Q: The target is large ribosomal subunit protein uL18 from Synechococcus sp.: MKTSRKITTQRRHRRIRRKVFGTAERPRLAVFRSHRHIYAQVIDDVAQHTLASASTLDRELREKFKETGTATQEAAALVGRSVAERALQMGISRVVFDRGGKLYHGRVQALAEAAREAGLQF

The starting binder is an antibody Fv: VH: QVQLVQSGAEVKKPGASVKVSCKGSGYTFNYIFIHWVRQAPGQRLEWIGEIITGFLFIKYNQKFKGRVTLTVDISASTAYMELSSLRSEDTAVYYCARNLDDDDDLPLAIWGQGTLVTVSS VL: DVVMTQSPLSLPVTPGEPASISCRSSQSLEFYKGEQYLNWYLQKPGQSPQLLIYGASNRFSGVPDRFSGSGSGTDFTLKISRVEAEDVGVYYCMQSYDRPLTFGQGTKVEIK

The predicted pose of the binder on its target:
């Protein structure tokens, strides 16, 4: 039985996207998704400093990710909630959303909606 | 052809810092996973940390947190690992490695040639 | 940290004979839908490591079919059906289940 993952084509150069810029007063909520994981960060672009982060690699949510997987909308929602809660604990309630050139749907949408439900404004 | 080419060997004194470069070629250097791994003489491979280029998501092995800094220069297609407060036990070959594209099912699929860092008085 | 333990640590082999390397993890590497976060690498003398097997059992592109991986949970095996001279080096298992990524001690395969 052939069970390997095949790399049938190399991925194309990502299209250059408009830069979204965050400040200390309104940091950037940036999202990146890979094949297996989703990552979120709240960044002060002036200071080049991450103020809060969450991802499907987080140990604190490990048992939940075992139930949802790491490449699902449910996992993305957990990450969105977690990064929002961590940002709020740092006193950050307003962000600018950076979807990283991805369409606003699927895992990116699930993450953003959960972050809003947890209290982030954007 | 995707390649990672590292900077040359370095000899450092205890207390100094070293900055190893890892230059990528063959595809754009945005949104790829760059890992750093070291191997001291006769020892197993040891993961130092990872950075997602263009995104600034960084994870460090707790053993090195506080002494290691991972950075990327996208315009130069180059990742860097800086290790400070060097000690003799930091003598090792330092590798950069990456996942194939954004597919993290294929971790550490492509490796640089390694950079020997020797720390001696 | 997830501790990875290999056996044997030294494996002298006669060319043409099979070889088998065991890797055990301190916690299950099985995740969603039975995915196994276990990978195998070969470091030939004087070279960088190279990926052989990912996901416990999937051969990476260009890896000969004499290499096969198996196992699940905490117990994994790499097999070489007929060892060739070019297969000498140190074999490492690596878990990608949790950070930090951790490697086994290595199994040195050499021709006797």

Where do they meet?

A: Heavy-chain F33, I52, F55 and F57 cover a strand surface around target F32, Y39 and Q41, while the acidic CDR-H3 meets the target's S34–R36 loop. The light chain lies against a helical region containing target R59, R62 and F65. Numbering is sequential along each chain, not by an antibody scheme. All structures and outcomes here are a model's predictions, unverified by experiment.

Q: Call the best design so far the template. Is heavy-chain Y27V+F33W+D102Q predicted to strengthen or weaken binding?

A: Neither; predicted binding stays about the same. Heavy-chain W33 keeps the packing against target F32, S34 and Y39 and adds a hydrogen bond to Y39. Heavy-chain Q102 loses the backbone hydrogen bond to target H35, so gains and losses may cancel.

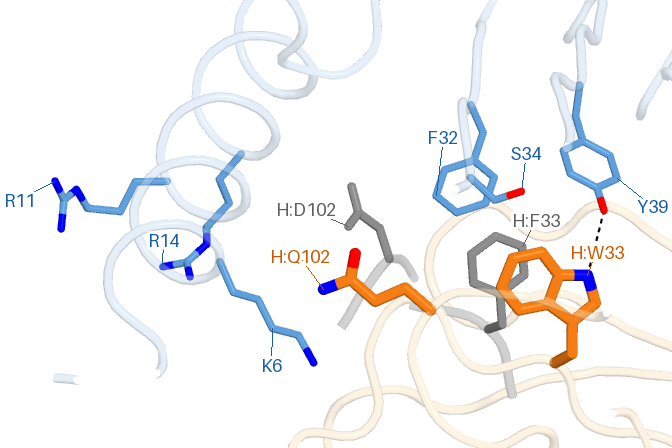
Heavy-chain F33W+D102Q near target F32, S34 and Y39, with old side chains gray, new ones orange and target residues blue. Throughout, dashed lines are the polar contacts of just the one model drawn; some don't hold up in repeat predictions, and the text doesn't count them.

Q: Is heavy-chain D105E with light-chain E30V+F60A modelled as a stronger or weaker binder than the template?

A: It is predicted to be about on par. The longer heavy-chain E105 keeps the negative charge and the salt bridge to target R36. Neither light-chain position holds a steady contact before or after.

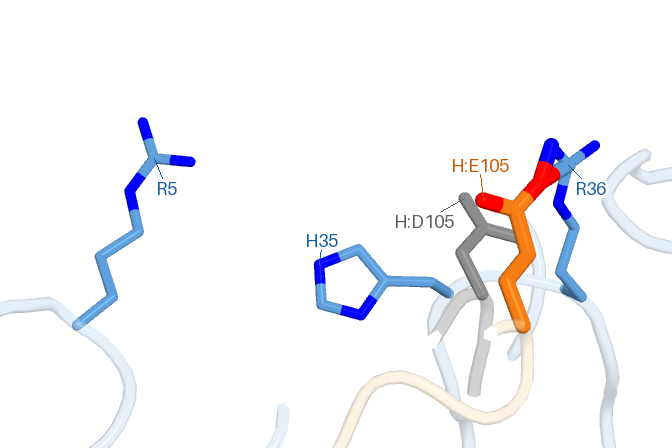
Heavy-chain D105E beside target R5, H35 and R36.

Q: Is heavy-chain F33L+L56P with light-chain R99E worth synthesizing, going by predicted binding?

A: No, it is predicted to bind far worse. In the template, heavy-chain F33 lies against target F32, S34 and Y39, heavy-chain L56 grazes target Q41, and light-chain R99 contacts target L57 and R59. The variant cannot be placed reliably, so there are no new contacts to explain the drop.

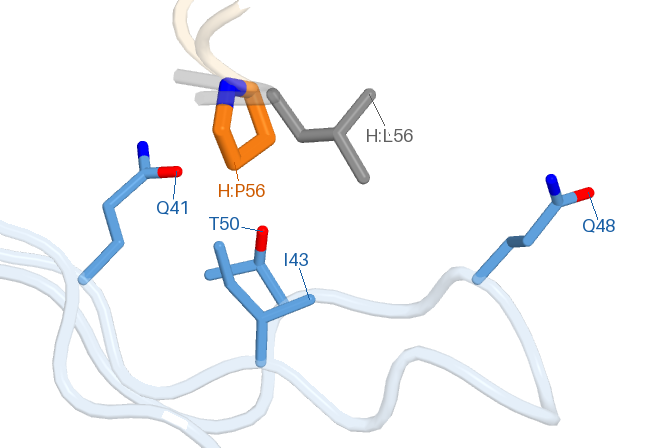
Heavy-chain L56P with target Q41, I43, Q48 and T50.

Q: Would heavy-chain F55L+D101Q with light-chain Y32V be expected to bind better or less well?

A: Weaker binding is predicted. Heavy-chain F55 spans target A30, V31, F32, Y39 and Q41, whereas leucine keeps only Q41. Light-chain V32 trades target E67, T68 and G69 for T72, and heavy-chain position 101 stays marginal. Losing two broad rings probably costs packing.

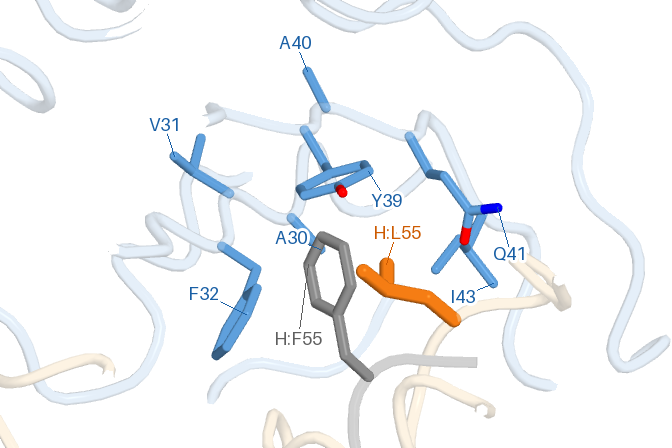
Heavy-chain F55L with target A30, V31, F32, Y39 and Q41.

Q: Is heavy-chain L56P+D104E+D105P predicted to strengthen or weaken binding?

A: Neither; the prediction hardly moves. Heavy-chain P56 gains packing against target Q41 and I43 and a backbone hydrogen bond to Q41. However, heavy-chain E104 exchanges hydrogen bonds to target S34 and R36 for contact with H37 and L57, and heavy-chain P105 cannot keep the salt bridge to target R36.

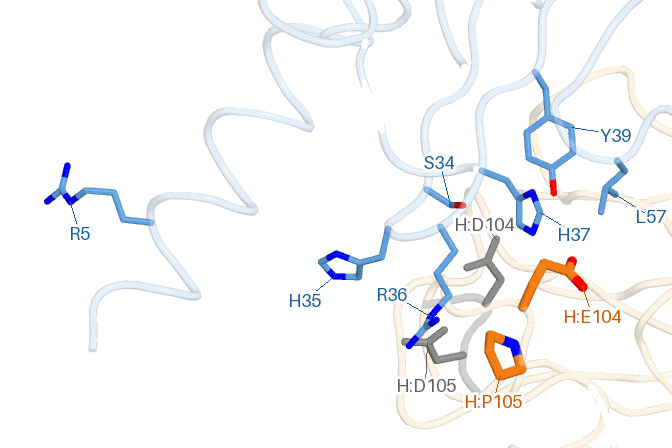
Heavy-chain D104E+D105P with target S34, R36, H37 and L57.

Q: Is heavy-chain N30D+D105R with light-chain Y97D predicted to be stronger or weaker than the template?

A: Stronger, by prediction, and it becomes the template. Heavy-chain position 30, previously without a steady partner, forms a salt bridge to target R14. Light-chain D97 forms one to target R62, replacing tyrosine's contacts with R62 and K66, although light-chain D98 loses its own bridge to that arginine. Heavy-chain R105 gives up the bridge to target R36 but rests against H35 and R36. The new acids plausibly suit this basic surface, but no mutation is isolated.

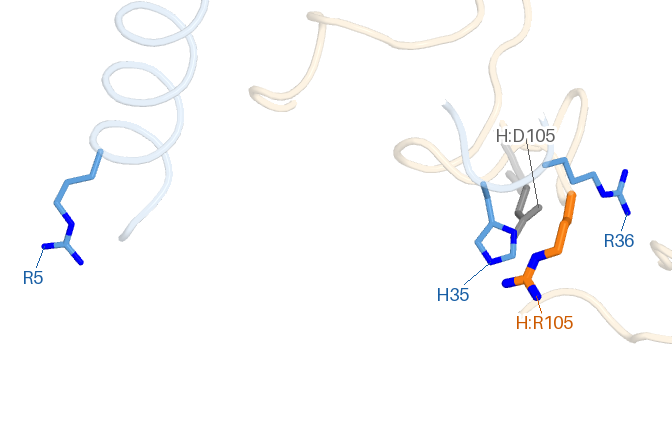
Heavy-chain D105R beside target R5, H35 and R36.

Q: Is heavy-chain Y31D+F33K+F55T worth making if I want tighter predicted binding?

A: No, far weaker binding is expected. Heavy-chain D31 still meets target F32, but heavy-chain K33 only brushes target Y39, and heavy-chain T55 retains packing only against target F32. The binder shifts and loses hydrogen bonds to target S34 and H35. Charged or small polar side chains seem poor covers for this aromatic patch.

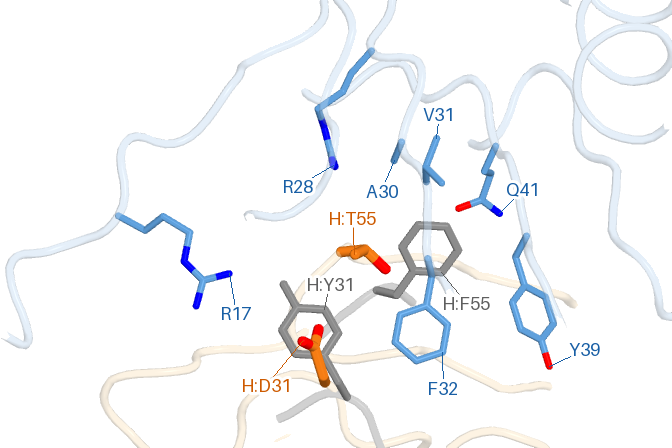
Heavy-chain Y31D+F55T with target R17, R28, F32 and Y39.

Q: Is better or poorer binding expected from heavy-chain F33I+T53W+R105F?

A: Much poorer binding is expected. Heavy-chain I33 merely grazes target Y39, heavy-chain F105 keeps target R36 but loses H35, and heavy-chain W53 finds no partner. Heavy-chain F55 also comes away from target V31, Y39 and Q41, perhaps because the bulky tryptophan disturbs its loop.

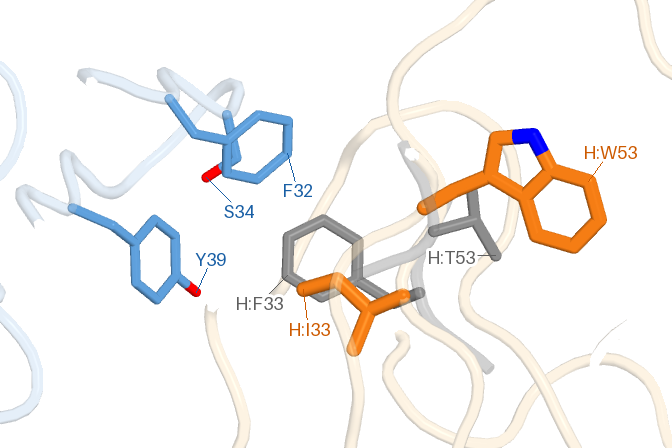
Heavy-chain F33I+T53W with target F32, S34 and Y39.

Q: Is heavy-chain D30N+L56P+R105E predicted to strengthen or weaken binding?

A: Neither; predicted binding is similar. Heavy-chain P56 again engages target Q41 and I43, and heavy-chain E105 forms salt bridges to target K2 and R36. Against that, heavy-chain N30 swaps the bridge to target R14 for contact with Q10, and CDR-H3 loses hydrogen bonds to target S34, H35 and R36.

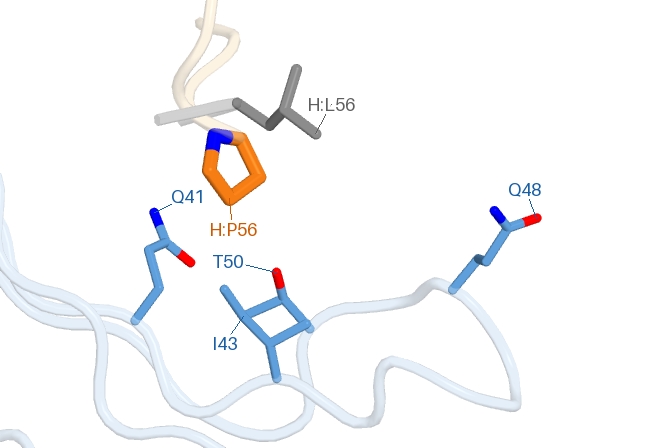
Heavy-chain L56P beside target Q41, I43, Q48 and T50.

Q: Is heavy-chain T53L+L56P+L106D modelled as a stronger or weaker binder?

A: Slightly stronger in the model, so it is the new template. Where leucine only skimmed the surface, heavy-chain P56 sits against target Q41 and I43, its backbone hydrogen-bonding to Q41. Proline's rigid ring may steady the loop. The other mutations make no steady contact but could contribute to a shift in which light-chain S96 and D97 engage target R36, replacing heavy-chain R105 and light-chain E35.

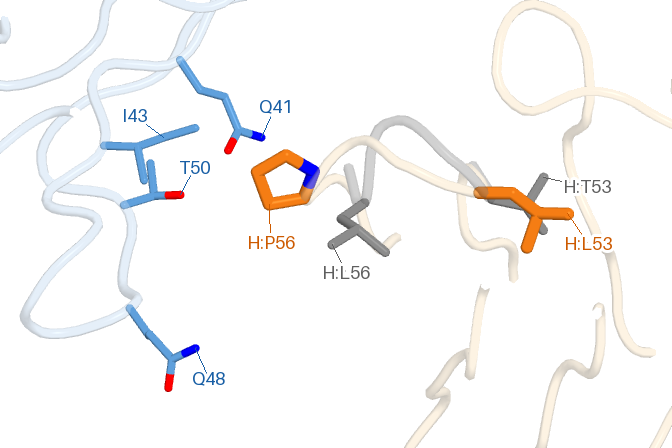
Heavy-chain T53L+L56P with target Q41, I43, Q48 and T50.

Q: Would heavy-chain F29D+F33I+G54N be worth synthesizing?

A: Likely yes, for a slight predicted gain, and it becomes the template. Heavy-chain D29 just reaches target Q10 and R14, heavy-chain I33 loses the ring's packing against target F32, S34 and Y39, and heavy-chain position 54 remains unengaged. These contacts do not explain the gain.

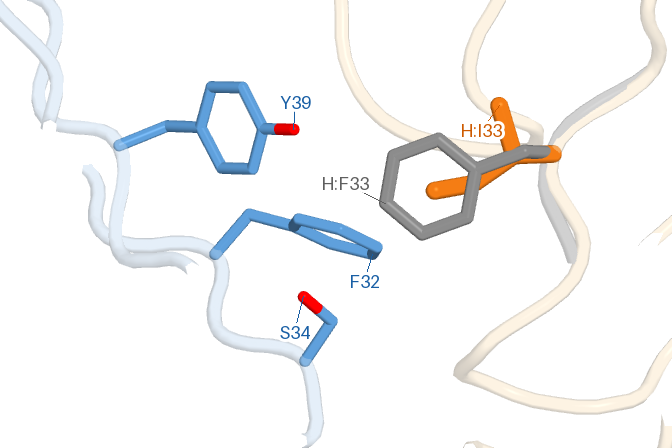
Heavy-chain F33I with target F32, S34 and Y39.

Q: Would heavy-chain R105Y with light-chain F60A+D97Y be expected to bind better or less well?

A: Far weaker binding is predicted. Light-chain Y97 replaces salt bridges to target R36 and R62 with a hydrogen bond to K66. Heavy-chain Y105 loses target H35, and light-chain A60 loses the contacts that phenylalanine makes with target R5 and I7 in this template. CDR-H3 hydrogen bonds go too, so lost charge pairing is only one likely cause.

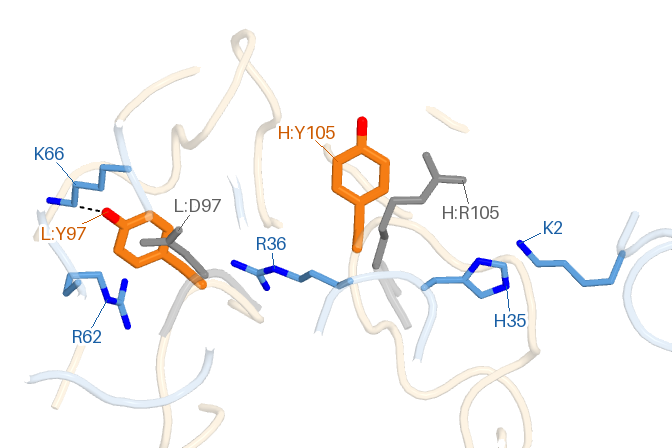
Light-chain D97Y and heavy-chain R105Y with target H35, R36, R62 and K66.

Q: Is heavy-chain Y31R predicted to strengthen or weaken binding?

A: Neither; predicted binding stays level. A peripheral tyrosine becomes a positive charge near target R12. Any repulsion may be offset by heavy-chain Y27, which gains contacts with target T9 and R12.

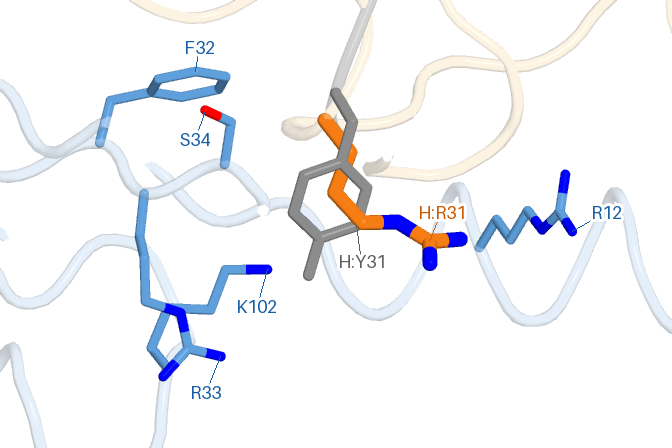
Heavy-chain Y31R with target R12, F32, R33 and K102.

Q: Is heavy-chain T28E+D30Q+D102N predicted to be stronger or weaker than the template?

A: It is modelled as about equal. Heavy-chain Q30 loses a salt bridge, which in this template is to target K102, and heavy-chain E28 loses only glancing contacts. Heavy-chain N102 keeps the backbone bond to target H35 and adds a hydrogen bond to R33, suggesting that position needs no charge.

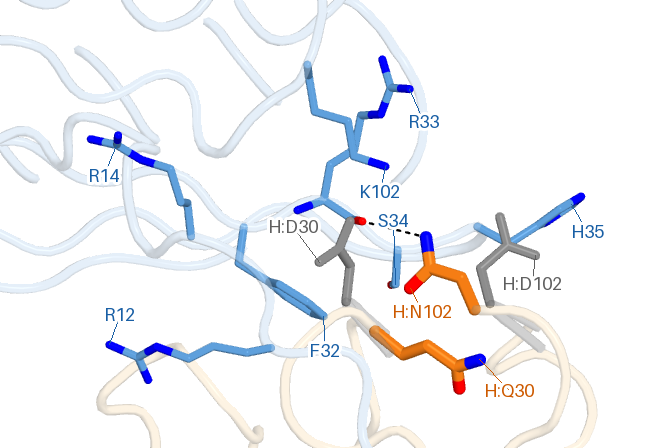
Heavy-chain D30Q+D102N with target R33, H35 and K102.

Q: Is light-chain L101Y worth synthesizing, going by predicted binding?

A: Likely yes; predicted binding improves slightly, and this becomes the template. The lone mutation earns the credit, yet neither side chain steadily touches the target, so the contacts offer no explanation.

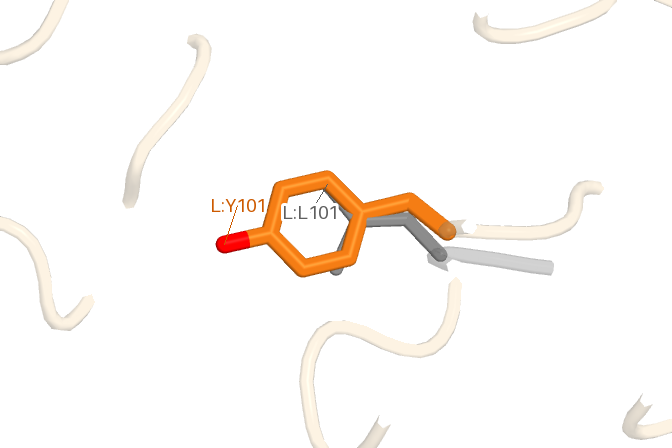
Light-chain L101Y, with no target residue close enough to draw.

Q: Is better or poorer binding expected from heavy-chain D102H with light-chain R59Q+D97E?

A: Comparable binding is expected. Heavy-chain H102 preserves the backbone bond to target H35, and light-chain position 59 stays unengaged. Light-chain E97 retains the salt bridge to target R62, while the one to R36 gives way to a backbone hydrogen bond.

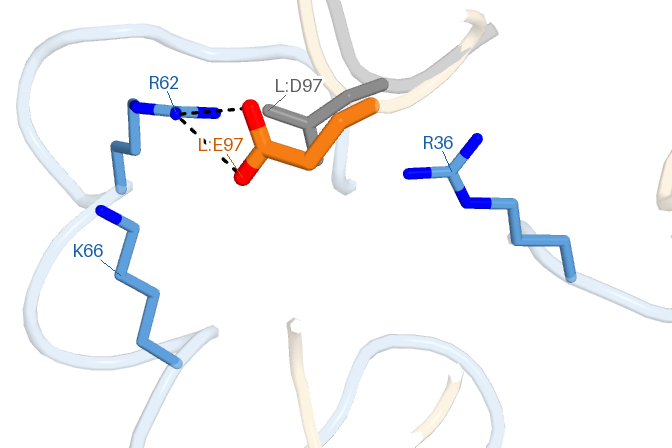
Light-chain D97E with target R36, R62 and K66.

Q: Is heavy-chain I52L+F55W+R105H predicted to strengthen or weaken binding?

A: It is predicted to weaken it greatly. Heavy-chain L52 still covers target F32 and Y39, but heavy-chain W55 loses target Y39 and A40, and heavy-chain H105 loses target H35. Heavy-chain P56 also loses its bond to target Q41 and its contact with I43. Tryptophan may be too large to fit as phenylalanine does.

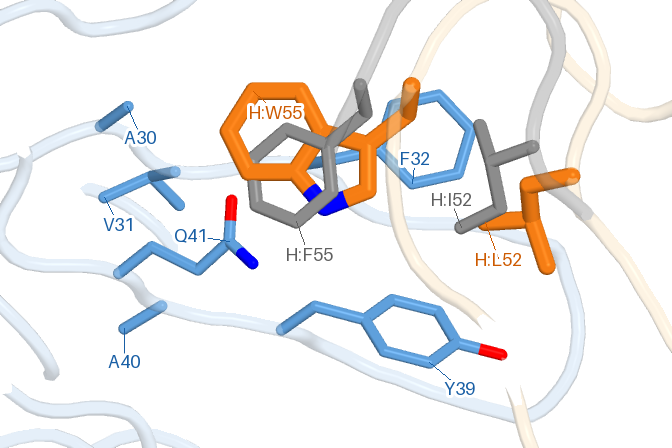
Heavy-chain I52L+F55W with target A30, V31, F32, Y39, A40 and Q41.

Q: Which design is best overall?

A: The one carrying heavy-chain F29D+N30D+F33I+T53L+G54N+L56P+D105R+L106D and light-chain Y97D+L101Y. It is predicted to bind far better than the start, with a confidently modelled interface: VH: QVQLVQSGAEVKKPGASVKVSCKGSGYTDDYIIIHWVRQAPGQRLEWIGEIILNFPFIKYNQKFKGRVTLTVDISASTAYMELSSLRSEDTAVYYCARNLDDDDRDPLAIWGQGTLVTVSS VL: DVVMTQSPLSLPVTPGEPASISCRSSQSLEFYKGEQYLNWYLQKPGQSPQLLIYGASNRFSGVPDRFSGSGSGTDFTLKISRVEAEDVGVYYCMQSDDRPYTFGQGTKVEIK

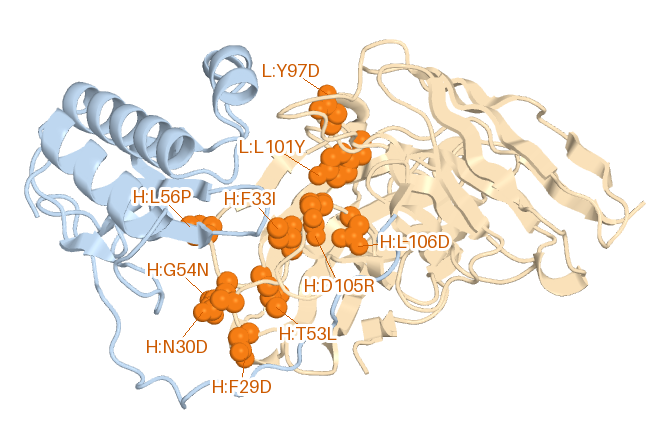
The final complex, with the target pale blue, the binder pale orange and side chains that differ from the start as orange spheres.

Q: What does this target want from a binder?

A: The predictions favor fitted hydrophobic cover over target F32, Y39, Q41 and I43, supplied by heavy-chain I52, F55, P56 and F57. Every round replacing heavy-chain F55 fares worse, though always alongside other mutations. Heavy-chain position 33 need not be aromatic, since isoleucine can serve.

They also favor acids at light-chain positions 97 and 98, facing target R36, R59 and R62, and keeping the rings of light-chain F31 and Y32 against the target's R62–T70 stretch. Heavy-chain D104 and the backbone of heavy-chain position 102 hold the target's S34–R36 loop. Heavy-chain R105 lies against target H35, although acids also appear tolerable in its place.

The changes to avoid, judging from combined mutations, are shrinking or enlarging heavy-chain F55, putting charge against the target's aromatic patch, adding large rings at heavy-chain positions 53 or 105, and removing the acid at light-chain position 97.